# Designing a minibinder against a DUF4625 protein

The target is a DUF4625 domain-containing protein from a Bacteroidota bacterium.

Target sequence: MHKLTLYIAGSVQLLLLLFTSSCQSDDMNFVYPVEPEILSVEVSPLQVQEFSDSLLFTISYRDGDGDIGWPEGDSLPLYIKDIRLPDADRFFISPQAPLGSQISIEGQLNVHLPNTFRLGTGSQEITRFEVWLTDRAGHQSNVVLTEEVVIYE

Starting binder: RRYIFSRTQVVLLSDGKVVILDLVDEDITVEDGEEREISARDRDGNEYNLTVEVEDGEASKVTLRNLDTDEELDAELLGGKKYFSEDYIDDAQ

All structures and outcomes here come from computed predictions, not from measurements of binding.

## D90V

Binder D90 pairs its backbone with target N110, rests against N110 and H112, and hydrogen-bonds to H112. How does a nonpolar valine fare here?

Prediction: The substitution is expected to be harmless. The H112 hydrogen bond and N110 packing go, but backbone pairing persists and binder D91 gains a backbone hydrogen bond to target N110. The carboxylate appears dispensable. The starting design remains the incumbent, the best so far.

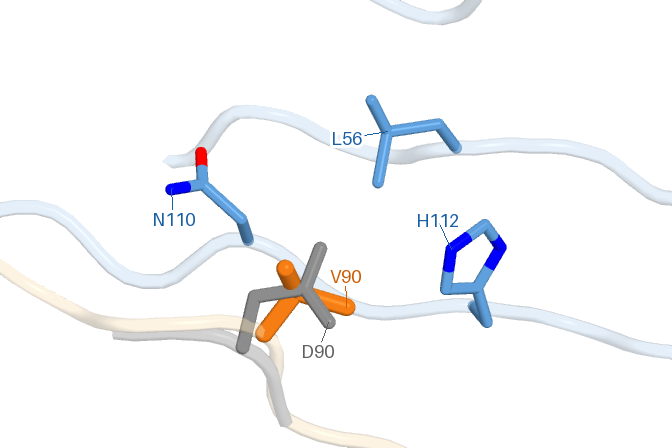
D90V near target L56, N110 and H112, with the old side chain gray, the new one orange and target residues blue. These views use one predicted model apiece and draw its polar contacts as dashes; only those that persist from model to model count as bonds in the text.

## E76D

Binder E76 only grazes target N115. What happens when this acidic side chain is shortened?

Prediction: The change is harmless in the model, and the incumbent stays. D76 has no consistent target contact, suggesting that the original touch contributes little.

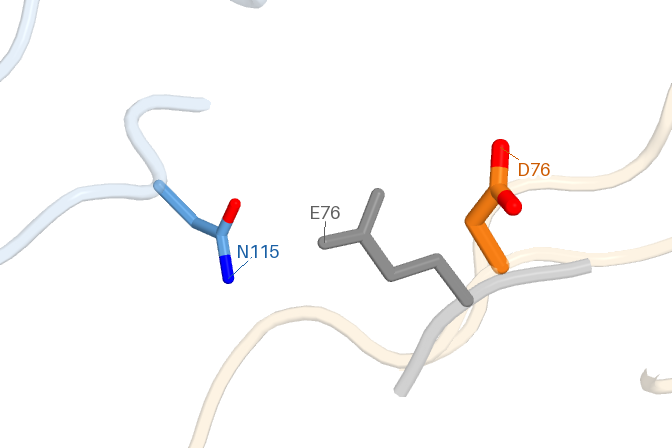
E76D beside target N115.

## K81R

Binder K81 sits in a strand, making backbone hydrogen bonds to target D89 and R90. Does arginine make a difference?

Prediction: Neither a better nor a poorer predicted binder results, so lysine stays. The same bonds form, as might be expected when both backbone and charge are preserved.

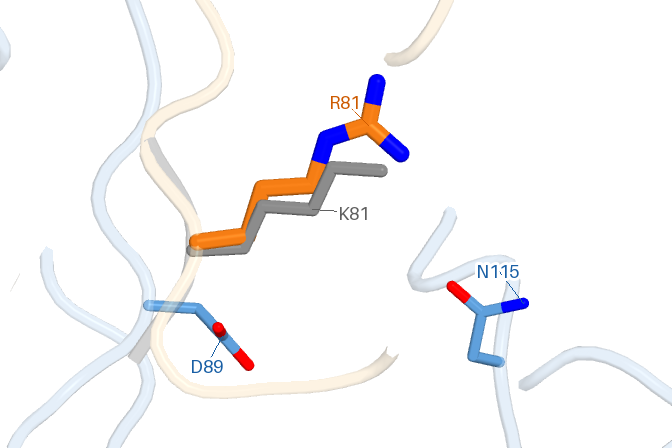
K81R with target D89 and N115.

## G79P

Binder G79 lies in a loop, lightly brushing target L85, D89 and F117. What does proline do here?

Prediction: This variant is a far poorer predicted binder and is dropped. It cannot be placed reliably on the target. Proline's ring may forbid the backbone shape this loop needs.

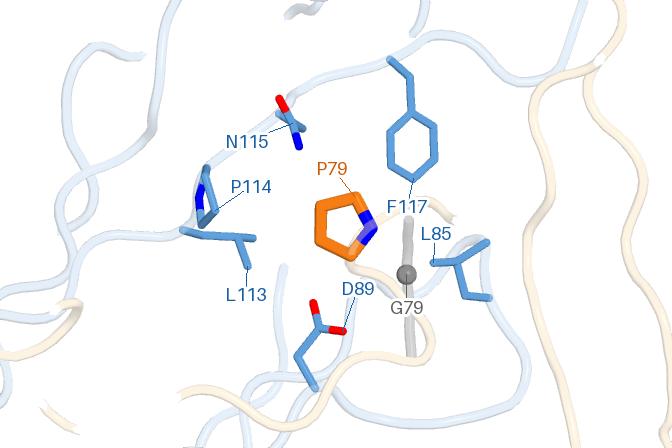
G79P among target L85, D89, N115 and F117.

## L78W

In the same binder loop, L78 rests against target N115 and F117. How does the larger tryptophan compare?

Prediction: Tryptophan is predicted to be harmful, so leucine stays. The binder shifts, and W78 meets target F51 and P114 instead. Losses elsewhere include the backbone pairing of binder K81 with target R90, suggesting that the bulky ring displaces its neighbours.

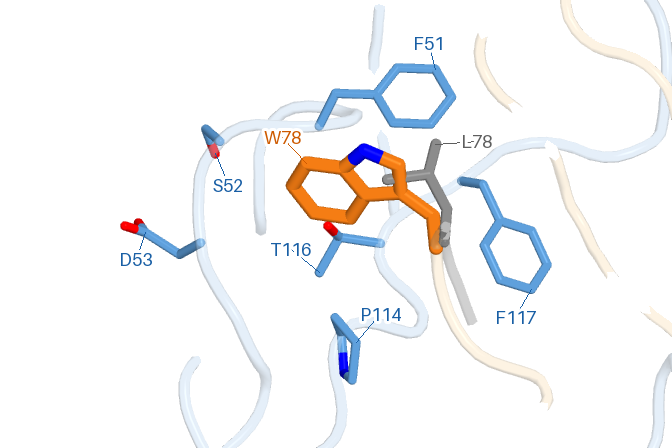
L78W near target F51, P114 and F117, with the old binder laid onto the new pose.

## V10M

From a binder strand, V10 meets the hydrophobic target residues L85, F117 and L119. What follows from substituting methionine?

Prediction: A much poorer predicted binder emerges, with no dependable placement, and valine stays. Methionine is also hydrophobic, so the likely trouble is fitting a longer chain where a compact, branched one sits.

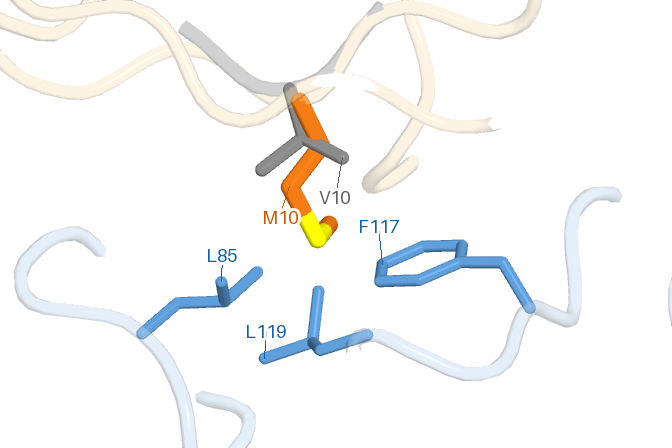
V10M with target L85, F117 and L119, the variant laid onto the earlier design's pose.

## I89V

Binder I89, in a strand near the C-terminus, lies against target V111. Does removing a methyl group matter?

Prediction: The variant is a better predicted binder and becomes the incumbent. V89 touches target F91 and L109 as well as V111, so the smaller side chain may settle more fully into this hydrophobic patch. Binder D91 gains a hydrogen bond to target Q96, while binder E86 loses its bond to target S94.

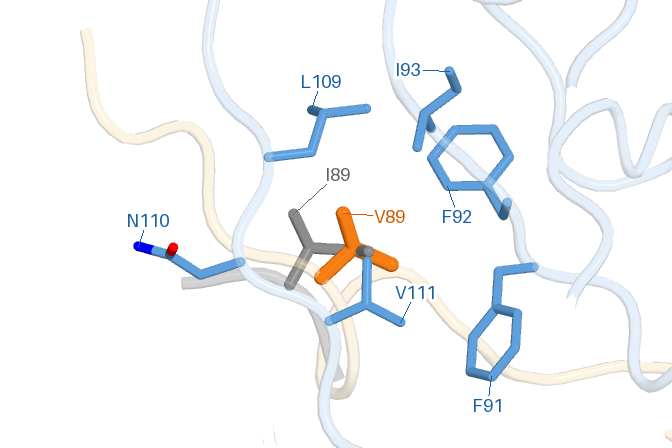
I89V among target F91, L109 and V111.

## Y83V

In the new incumbent, binder Y83 leans on target G73 and L76. How does valine compare with this aromatic residue?

Prediction: The substitution is modelled as harmful and is set aside. The binder moves, and V83 only skims target L76 and R90. Valine probably lacks the reach and surface of the ring.

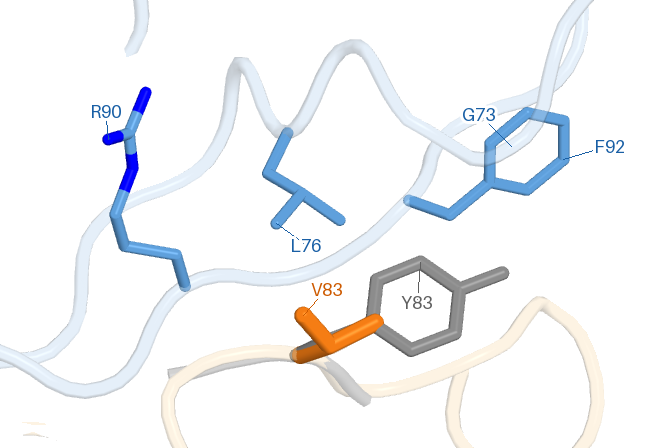
Y83V with target G73, L76, R90 and F92.

## K81S

Binder K81 now makes only faint contact with target D89 and R90. What is the effect of a small, neutral serine?

Prediction: Serine gives a poorer predicted binder, so lysine stays. S81 makes a backbone hydrogen bond to target D89, and binder T8 and I20 gain contacts with target D87 and L85, respectively. These gains do not explain the decline; losing positive charge near D89 might.

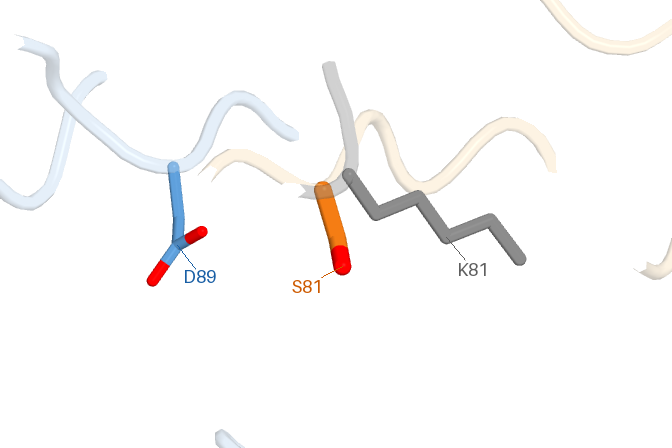
K81S beside target D89.

## Y88K

Binder loop residue Y88 lies against target F91 and P114 and pairs its backbone with H112. What happens with lysine in its place?

Prediction: The computed effect is harmful, and the incumbent stands. The binder shifts, leaving K88 just brushing target Q108 and N110. Binder E86 and V89 lose packing against target F92 and F91, and binder D90 loses its backbone pairing with N110. The tyrosine ring appears to anchor this stretch.

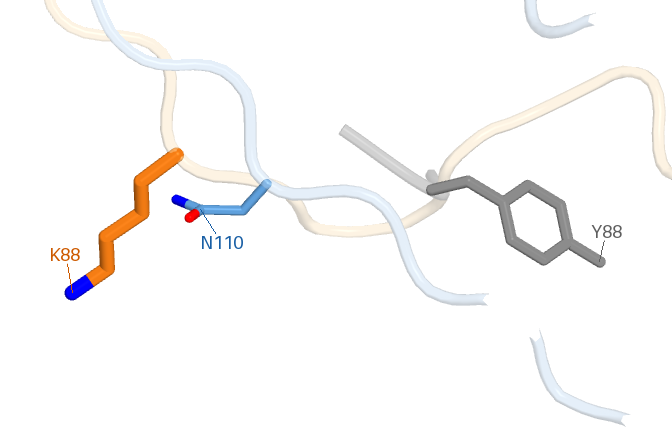
Y88K near target N110, with the old binder laid onto the new pose.

## L78Y

Binder L78 now contacts target F51, N115 and F117, with a backbone hydrogen bond to N115. How does tyrosine fare among these neighbours?

Prediction: Tyrosine is predicted to be very harmful and is not kept. No reliable binding arrangement emerges. Together with L78W, this suggests that aromatic rings fit poorly here, despite the nearby target phenylalanines.

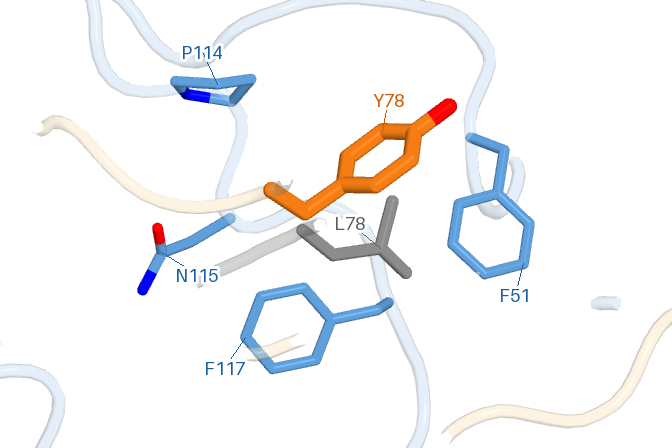
L78Y among target F51, P114, N115 and F117.

## G79S

Binder G79 makes only glancing contact with target F117. What does adding a serine side chain do?

Prediction: This variant is a far better predicted binder and becomes the incumbent, carrying I89V with it. S79 now rests against target F117. Serine may add contact and steady the loop without imposing proline's severe backbone restriction.

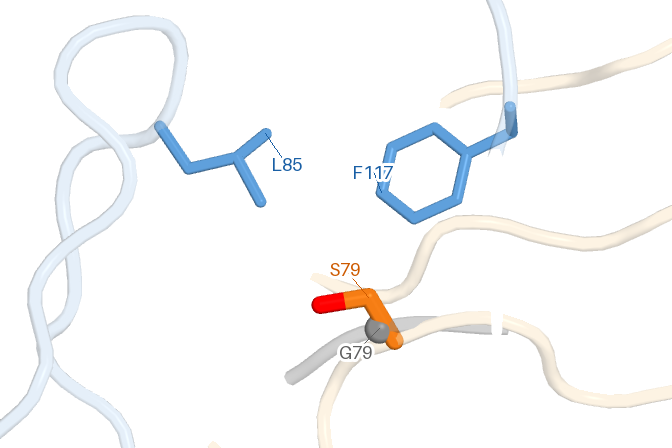
G79S with target L85 and F117.

## L78I

Binder L78 still touches target F51, N115 and F117 and hydrogen-bonds to N115 through the backbone. Does its isomer behave differently?

Prediction: Isoleucine makes a much poorer predicted binder, and leucine stays. I78 keeps the N115 and F117 packing but loses F51 and the hydrogen bond. Binder G80 and K81 gain backbone bonds to target D89, and K81 to R90, without rescuing the variant. Branching next to the backbone may suit this loop badly.

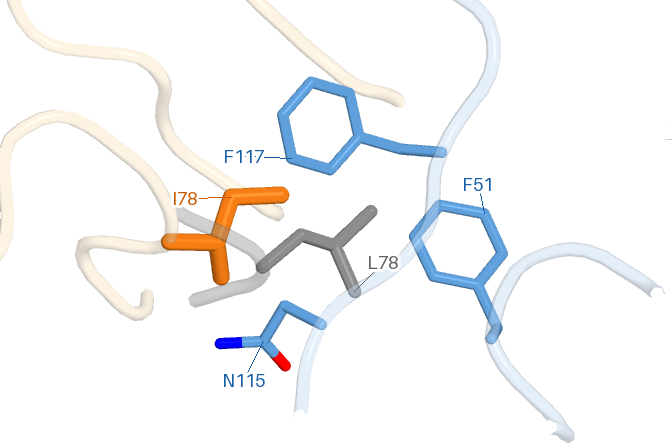
L78I with target F51, N115 and F117.

## K82Q

Binder strand residue K82 scarcely reaches target L76 and R90. What changes with neutral glutamine?

Prediction: The substitution is predicted to be helpful and joins the incumbent. Q82 settles against target L76, and binder G80 and K81 regain their backbone bonds to the target's D89–R90 segment, while binder L78 loses target F51. L78I also restores those bonds, so the benefit may owe more to the L76 contact or to removing a positive charge near R90.

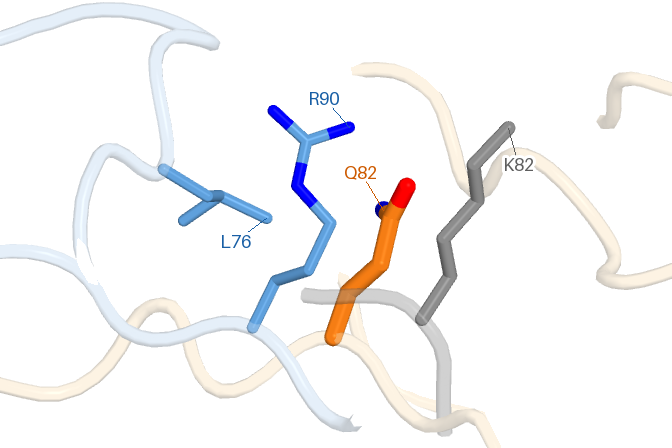
K82Q beside target L76 and R90.

## K81Q

Binder K81 again makes backbone hydrogen bonds to target D89 and R90. How does the same lysine-to-glutamine exchange fare here?

Prediction: Here it is modelled as harmful, so K81 stays. The backbone bonds persist, though binder D91 loses packing against target Q96. With arginine tolerated and both serine and glutamine unfavourable, positive charge near target D89 probably matters.

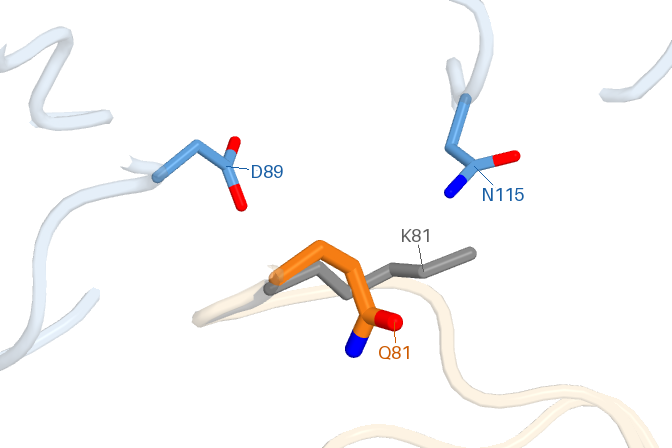
K81Q with target D89 and N115.

## L12W

Binder L12 projects from a strand onto target F51. What does tryptophan's extra bulk do?

Prediction: The larger residue is predicted to be harmless, leaving the incumbent unchanged. W12 still meets F51 and finds no new partner, suggesting spare room but little to gain.

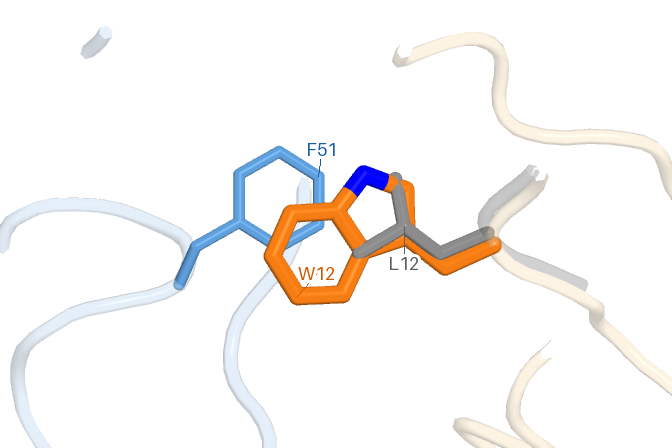
L12W beside target F51.

## Y83M

Binder Y83 now nestles against target D89, F91, L113 and P114, pairing its backbone with R90 and F92. How does flexible methionine compare?

Prediction: The result is a far poorer predicted binder, and tyrosine stays. M83 contacts target G73 and L76 instead. Binder F84 takes over the pairing with target R90, while binder G80 and K81 lose their backbone bonds to the target. The strand seems to slip out of register without the tyrosine ring.

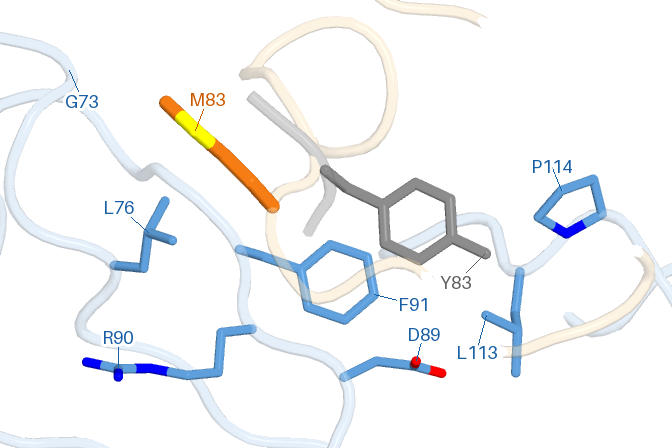
Y83M among target G73, L76, D89, R90, F91, L113 and P114.

## The final design

The best design carries G79S, K82Q and I89V. It is a far better predicted binder than the start, with a confidently modelled interface.

Final binder: RRYIFSRTQVVLLSDGKVVILDLVDEDITVEDGEEREISARDRDGNEYNLTVEVEDGEASKVTLRNLDTDEELDAELLSGKQYFSEDYVDDAQ

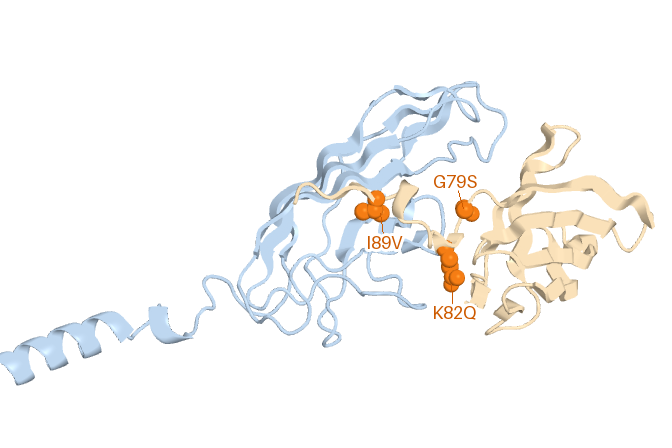
The final complex, with the target pale blue, the binder pale orange and side chains that differ from the start as orange spheres.

## What this target wants from a binder

The predictions favor backbone pairing with target R90, F92, N110 and H112, supported by aromatic binder residues Y83 and Y88 against target F91 and P114. Hydrophobic shape matters too: compact valines suit binder positions 10 and 89, and leucine suits 78. Between the leucine and Y83, the predictions favor a small serine at 79 against target F117, a positive charge at 81 near target D89, and neutral glutamine at 82 against target L76.

On the binder, they disfavor methionine at 10, aromatic rings or isoleucine at 78, proline at 79, neutral residues at 81, and loss of the ring at 83 or 88. Binder positions 12, 76 and 90 appear more forgiving, though each is tested with only one substitution.